The target is a TF-B3 domain-containing protein from Salix (willow), and the sequence shown may be just one domain of it.

Target sequence: MEVFNKELKPTDIHHRFSVPSRSLQYIDFAGEFSVDLRVQDSSGELRLIRCRKRHGDYAKPELSKGWRKYVADYELRVGDRVVLLAEEDRRLGSQYRIEAMRTINLFGHEVWGGLPRAN

Starting binder, a 67-residue minibinder: MTEEEKEEEKEELIESVKRVMREDVEEYYALMEKYKDNPEKRRDIDRFYREEMENHLEVLAEIRALN

Computed backbone of the complex, before any changes:
């Protein structure tokens, strides 16, 4: 299940990741204003990445704690794309899988290619 | 990228972070009022927003050091 698929902007790289509001339907905050998501990256590493929402009807969800380390480990940059996928069983192991992609030129065609861990 | 373009990008990032910091302060006070009769929840909120503010300040320092 795709939770979000977003192209990174400068603030996503340098500050914190702005989560699309439609993604809230796939994230259980259990009545709190933040939750630490159990996320497996493409290298198989299990990570805790905090998702935070604002009080009231305008939640403006964001990834905060743990996000910048992911950016550094994969050397993400503006224009890269990040996809968060929900796993089948939320009670065990990782609840989500995260993937990063970058455009490459393949015989004159621009296509998205998966990014390997850089660090 | 020209030096002028680099400085404009840096200033935009700084302003974006400052905007979030102001929003966090507003949210902090709203939550502290909402939970004024709940000391345990108030301690949790205070710790959370202190950690967020420390992160914002750290980010600002990193942005200001960009070349």
């Amino acid at each position: 299940m795709e939770v979000f698929n977003k192209e990174l902007k400068p603030t996503d790289i340098h500050h914190r990741f702005s989560v699309p509001s439609r993604s809230l339907q796939y994230i259980d905050f259990a009545g709190e204003f933040s939750v630490d998501l159990r996320v497996q990256d493409s290298s198989g590493e299990l990570r805790l990445i905090r998702c935070r929402k604002r009080h009231g009807d305008y939640a403006k969800p964001e990834l905060s704690k743990g996000w910048r380390k992911y950016v550094a480990d994969y050397e993400l940059r503006v224009g890269d794309r990040v996809v968060l996928l929900a796993e089948e069983d939320r009670r065990l192991g990782s609840q989500y899988r995260i993937e990063a992609m970058r455009t490459i030129n393949l015989f004159g065609h621009e296509v998205w290619g998966g990014l390997p861990r850089a660090n | 990228m020209t030096e002028e373009e680099k400085e404009e990008e840096k200033e935009e990032l700084i302003e974006s972070v400052k905007r979030v910091m102001r929003e966090d302060v507003e949210e902090y006070y709203a939550l502290m009022e909402k939970y004024k009769d709940n000391p345990e929840k108030r301690r949790d909120i205070d710790r959370f927003y202190r950690e967020e503010m420390e992160n914002h300040l750290e980010v600002l320092a990193e942005i200001r050091a960009l070349n």

The site includes the target's helical residues Pro10, Thr11, His14, His15 and Arg68, its strand residues Arg16, Arg50 and Arg52, and loops bearing Phe33, Arg54 and His55. The binder lays two helices across it, with Leu13, Asp24 and Glu27 on the first and Phe48, Glu51, Glu52 and His56 on the second. All structures and binding effects here are inferred by computation, not observed.

Each design is compared with the baseline, the best design so far, which at first is the starting binder.

What does Leu13Tyr/Glu52Asn do to the binder?

Result: Predicted binding is greatly reduced, and the model cannot place the binder reliably. In the baseline, Leu13 rests against target Pro10, Thr11 and His14, while Glu52 forms salt bridges with target Arg16 and Arg52. Tyrosine is bulkier than leucine and asparagine is uncharged, so either mutation could be responsible.

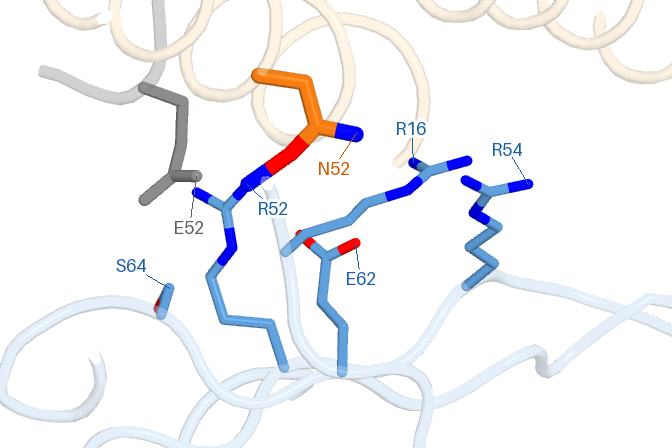
Glu52Asn near target Arg16, Arg52 and Arg54, with the old side chain gray, the new one orange and target residues blue. Throughout, dashed lines are the polar contacts of just the one model drawn; the discussion ignores those that don't recur across predictions.

How does Leu13Ala/Glu58Tyr fare?

Result: This is a much poorer predicted binder, with no dependable pose. Alanine offers little of leucine's surface to target Pro10, Thr11 and His14, and tyrosine cannot reproduce binder Glu58's salt bridge to target Arg68. The two costs cannot be separated.

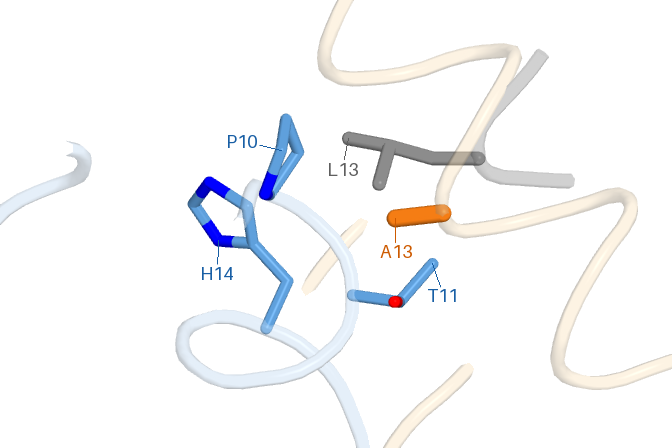
Leu13Ala beside target Pro10, Thr11 and His14.

What happens with His56Phe, on the second helix?

Result: The mutation is predicted to weaken binding sharply, leaving the binder's position uncertain. Binder His56 hydrogen-bonds to target His15. Phenylalanine keeps a flat ring but has no side-chain donor or acceptor, which suggests that this spot needs a polar group.

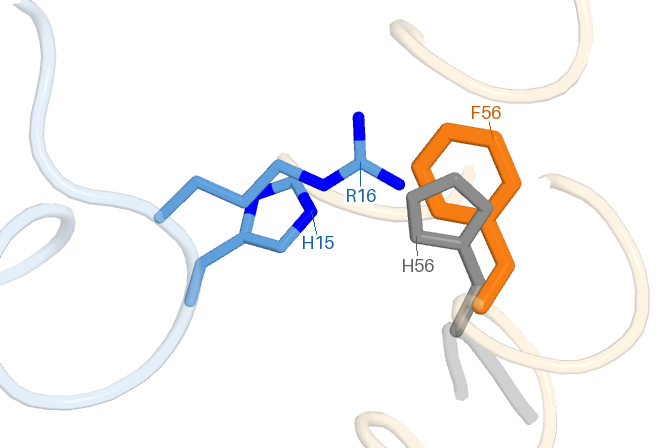
His56Phe beside target His15 and Arg16.

How much does Asp24Asn matter?

Result: The modelled interaction gets far weaker, and no trustworthy arrangement emerges. Binder Asp24 pairs with target Arg52 and Arg54. Asparagine is nearly the same size and shape, so the missing negative charge is the likely cause.

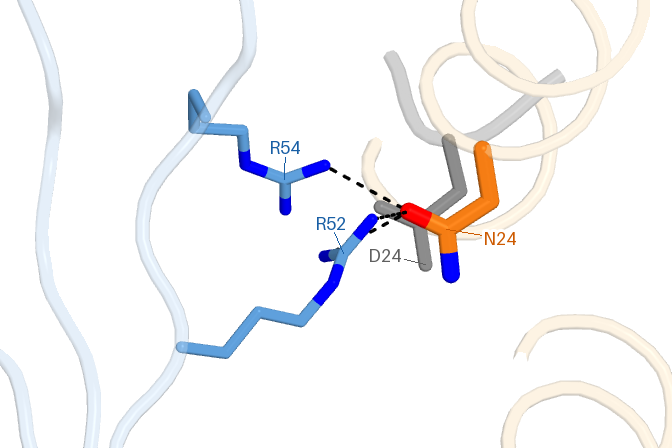
Asp24Asn near target Arg52 and Arg54.

What about Glu51Leu?

Result: Predicted binding falls steeply, and the complex is too uncertain to read. Binder Glu51 forms a salt bridge with target Arg50. Leucine suits a helix, but it gives the arginine's charged tip nothing to pair with.

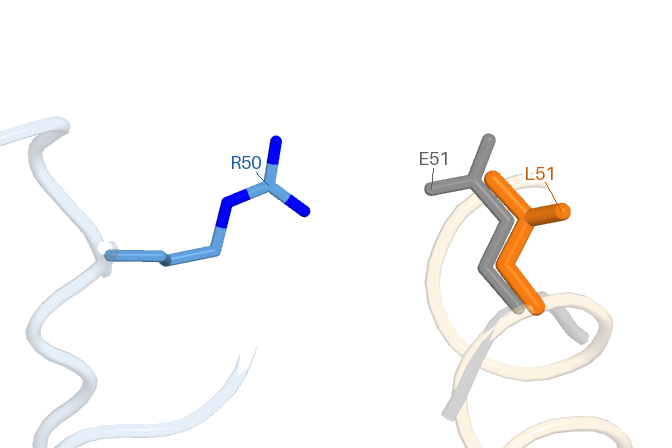
Glu51Leu near target Arg50, with the variant laid onto the earlier design's pose.

What follows from Asn55Asp?

Result: The mutation is predicted to strengthen binding greatly, and this design becomes the baseline. Binder Asn55 only grazes target Arg16 and Arg68, whereas aspartate forms salt bridges with both. With shape almost unchanged, the gain probably comes from placing negative charge between the arginines. Binder His56 also settles against target Arg16, though binder Lys41 loses its bridge to target Glu32.

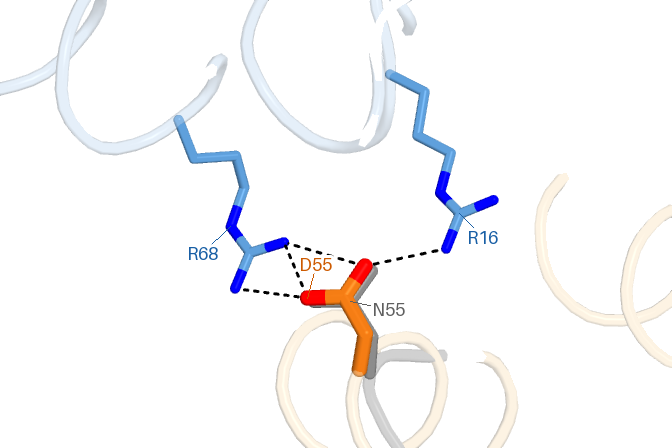
Asn55Asp with target Arg16 and Arg68.

With Asp55 in place, what does Glu23Arg/His56Arg do?

Result: The modelled interaction becomes much weaker. Binder Glu23 pairs with target Arg54 and Lys60, but its replacement puts positive charge beside Arg54. The new Arg56 keeps the hydrogen bond to target His15 while lying close to target Arg16 and Arg54. Binder Asp24 and Glu27 also lose their bridges to target Arg52. Repulsion is a plausible explanation, though neither mutation is tested alone.

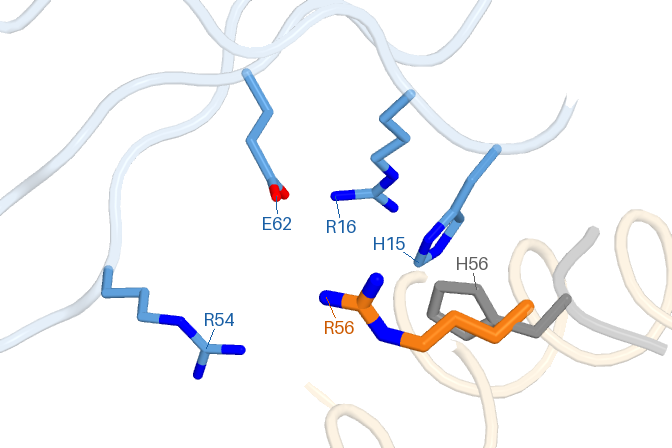
His56Arg among target His15, Arg16, Arg54 and Glu62.

How does the second helix respond to Glu51Pro/Glu52Leu?

Result: Predicted binding is severely reduced, with no reliable docking. Both baseline glutamates reach target Arg50, and binder Glu52 also pairs with target Arg16 and Arg52. Neither replacement is charged, and proline may additionally distort the helix.

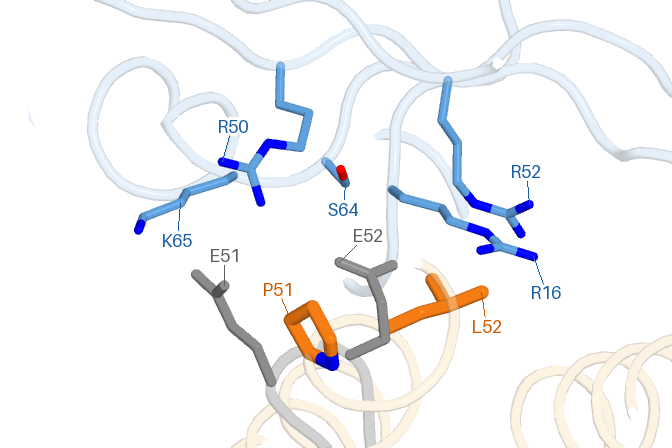
Glu51Pro/Glu52Leu near target Arg16, Arg50, Arg52, Ser64 and Lys65.

What is the effect of Glu51Gln?

Result: This is a far poorer predicted binder. Glutamine retains glutamate's length and polarity, yet the salt bridge to target Arg50 dwindles to a faint contact, and binder His56 slips off target Arg16. Together with the leucine design, this points to charge as the requirement at position 51.

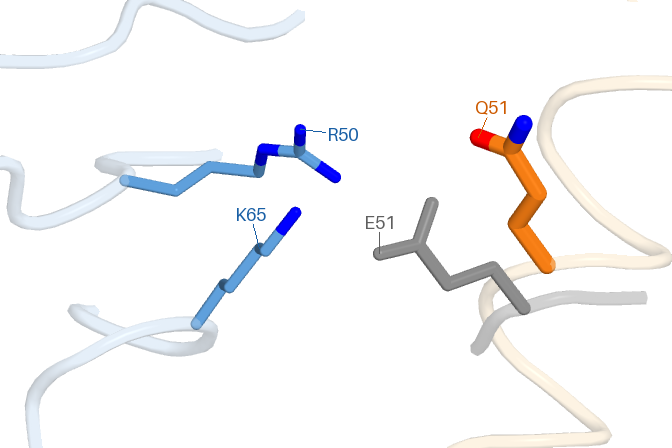
Glu51Gln near target Arg50 and Lys65.

What comes of Val17Asn/His56Gln?

Result: The pair is predicted to weaken binding heavily, and the model finds no convincing placement. In the baseline, Val17 leans on target His15, while His56 hydrogen-bonds to it and touches target Arg16. Asparagine makes a nonpolar contact polar, and glutamine may not reproduce histidine's geometry. Either could disturb this patch.

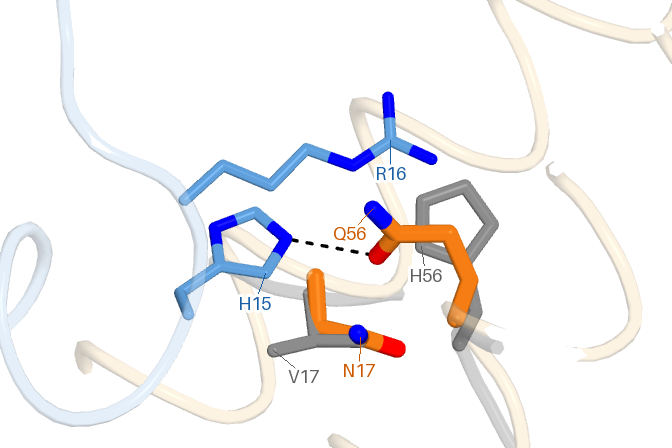
Val17Asn/His56Gln around target His15 and Arg16.

Where does Phe48His/Glu62Gln leave the binder?

Result: Predicted binding is essentially unchanged, and the baseline stays. Binder Phe48 lies against target Ser34, Arg50 and Arg52, whereas histidine contacts target Phe33. Binder Gln62 gives up the salt bridge to target Arg68. Elsewhere, binder Asp24 and Glu27 lose bridges to target Arg54, while binder Lys41 regains target Glu32. Both original side chains seem replaceable, although opposing effects may cancel.

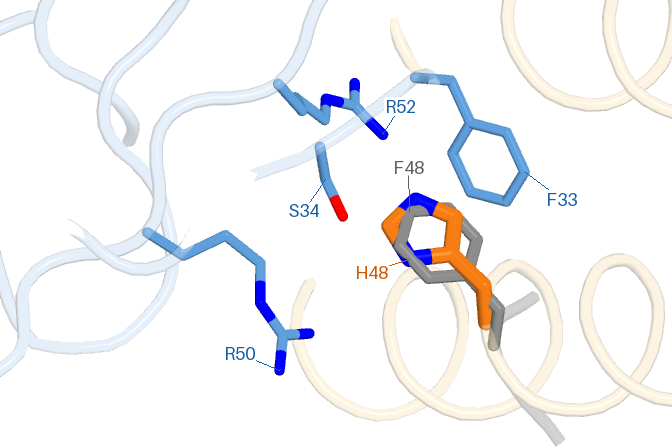
Phe48His among target Phe33, Ser34, Arg50 and Arg52.

What does Val20Trp/His56Ser bring?

Result: The modelled interaction gets weaker. Binder Val20 touches target His15, and tryptophan extends that contact to target Arg16 and Glu62. Serine hydrogen-bonds to target Arg16 but abandons histidine's bond to target His15. Binder Glu27 also loses its bridges to target Arg52 and Arg54. The larger ring's extra contact evidently does not ensure a gain.

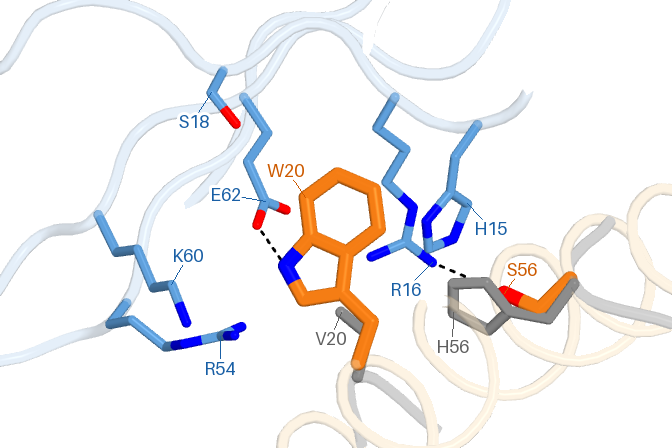
Val20Trp/His56Ser near target His15, Arg16, Arg54 and Glu62.

How does the first helix take Glu23Val/Asp24Tyr?

Result: Predicted binding drops a long way, and the pose becomes unreliable. The two binder acids pair with target Arg52, Arg54 and Lys60, which neither valine nor tyrosine can do. This agrees with Asp24Asn but leaves the separate importance of Glu23 open.

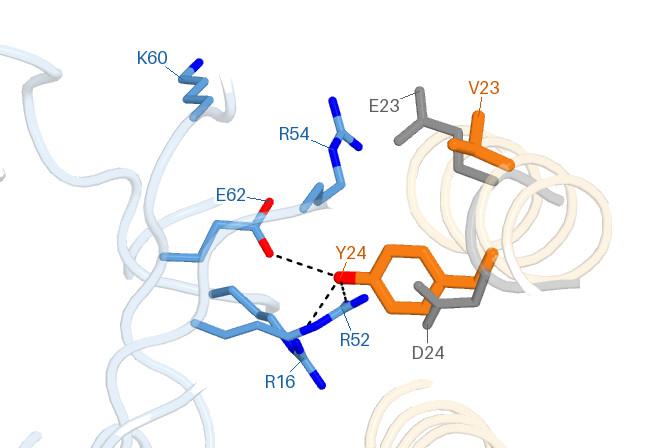
Glu23Val/Asp24Tyr near target Arg52, Arg54 and Lys60.

What changes with Ser16His/Phe48Thr?

Result: This is a better predicted binder and becomes the baseline. Binder Ser16 scarcely reaches target Thr11, while histidine fits against target Thr11 and His15 and hydrogen-bonds to the latter. Threonine keeps only phenylalanine's contact with target Arg50, and binder Leu31 and Lys34 now meet target Phe33. Binder Glu27 trades its salt bridges for a further hydrogen bond to target His55. The new histidine contacts could explain the gain, but the mutations share the credit.

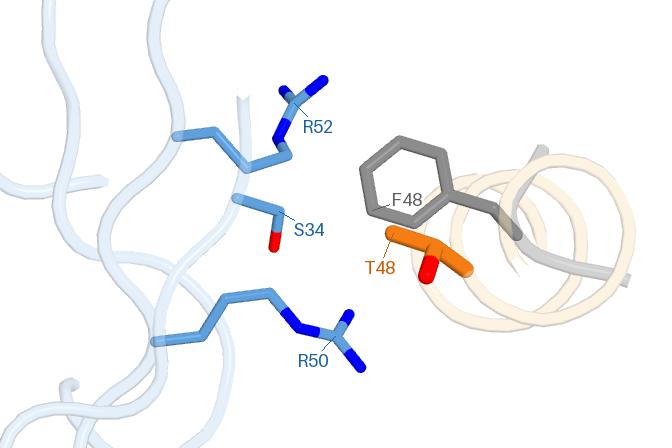
Phe48Thr beside target Ser34, Arg50 and Arg52.

Building on that design, what does His16Leu do?

Result: It is predicted to weaken binding drastically, and the binder has no well-defined position. Leucine cannot supply binder His16's hydrogen bond to target His15. Serine lacks that bond too, yet gives a usable pose in earlier designs, so leucine's branched, nonpolar bulk may itself fit poorly beside target Thr11 and His15.

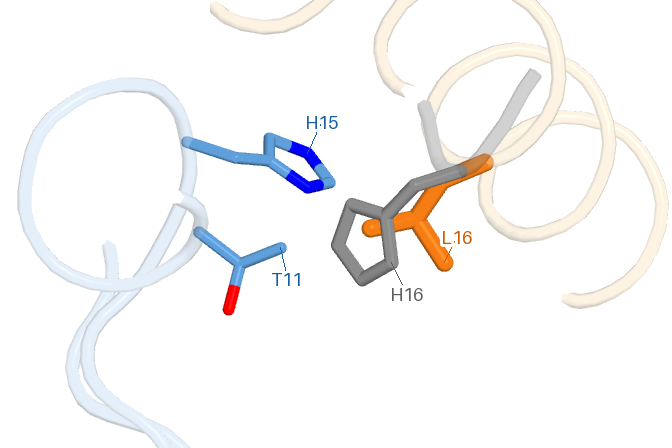
His16Leu beside target Thr11 and His15.

How does His56Asp/Val59Ala compare with the baseline?

Result: Predicted binding is improved, and both mutations are carried forward. Aspartate preserves the hydrogen bond to target His15 and turns histidine's packing against target Arg16 into a salt bridge. Alanine keeps valine's contact with target Arg68 but no longer reaches target His15. Target Arg16 also gains binder Asp24 as a partner while losing binder Asp55, and binder Ile63 meets target His14. Asp56 looks chemically well matched, though alanine may contribute.

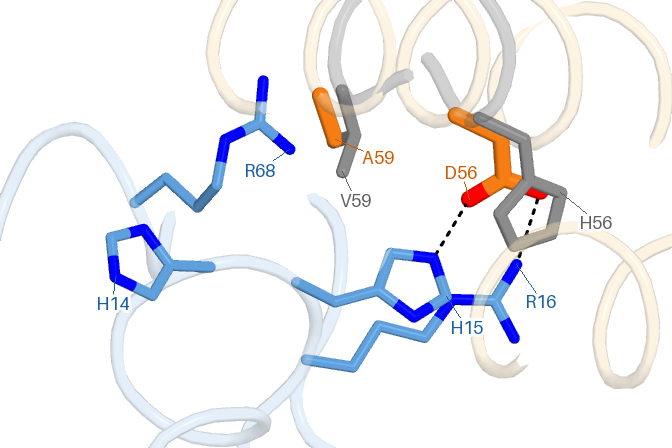
His56Asp/Val59Ala with target His14, His15, Arg16 and Arg68.

From there, what is the effect of His16Ser/Asp56His?

Result: The modelled interaction gets weaker, so the baseline stands. Binder Ser16 loses histidine's packing and hydrogen bond to target His15. Binder His56 hydrogen-bonds to target His15 and Arg16 but lacks aspartate's salt bridge, although binder Asp55 pairs with Arg16 again. Binder Thr48 and Ala59 also lose their contacts. This supports His16 and Asp56 as a pair without dividing the credit.

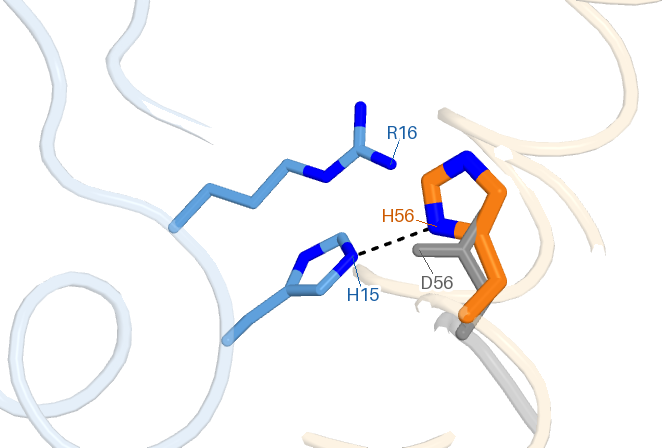
Asp56His beside target His15 and Arg16.

The best design overall carries Ser16His/Phe48Thr/Asn55Asp/His56Asp/Val59Ala. It is a far better predicted binder than the start, and its interface is modelled with confidence.

Final binder: MTEEEKEEEKEELIEHVKRVMREDVEEYYALMEKYKDNPEKRRDIDRTYREEMEDDLEALAEIRALN

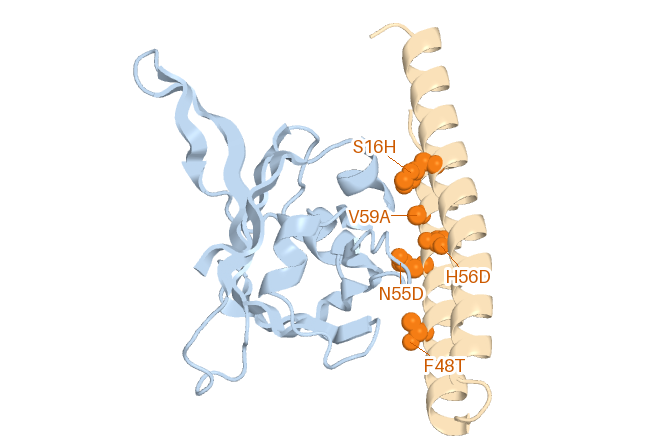
The whole final complex, with the target pale blue, the binder pale orange and side chains that differ from the start as orange spheres.

Above all, the predictions favor acidic side chains facing this target's arginines and lysines. The clearest cases, each supported by a single mutation, are binder Asp24, which in the final design pairs with target Arg16 and Arg52; Glu51, with target Arg50 and Lys65; and Asp55, with target Arg68. At each, the neutral amide is a much poorer choice. Binder Glu23, Glu52 and Glu58 extend this network, though they are changed only alongside other residues.

Around target His15, the predictions favor particular polar partners: histidine at binder position 16, and aspartate at 56, where it also pairs with target Arg16. Binder Leu13, Val17 and Val20 supply modest nonpolar packing along the target's stretch from Pro10 to His15, and paired designs that replace them all fare worse. Positions 48, 59 and 62 appear more forgiving, and the best design has small side chains at 48 and 59.

The predictions argue against neutralizing the central acids, bringing positive charge near target Arg16 and Arg54, and placing leucine at binder position 16 or phenylalanine at 56.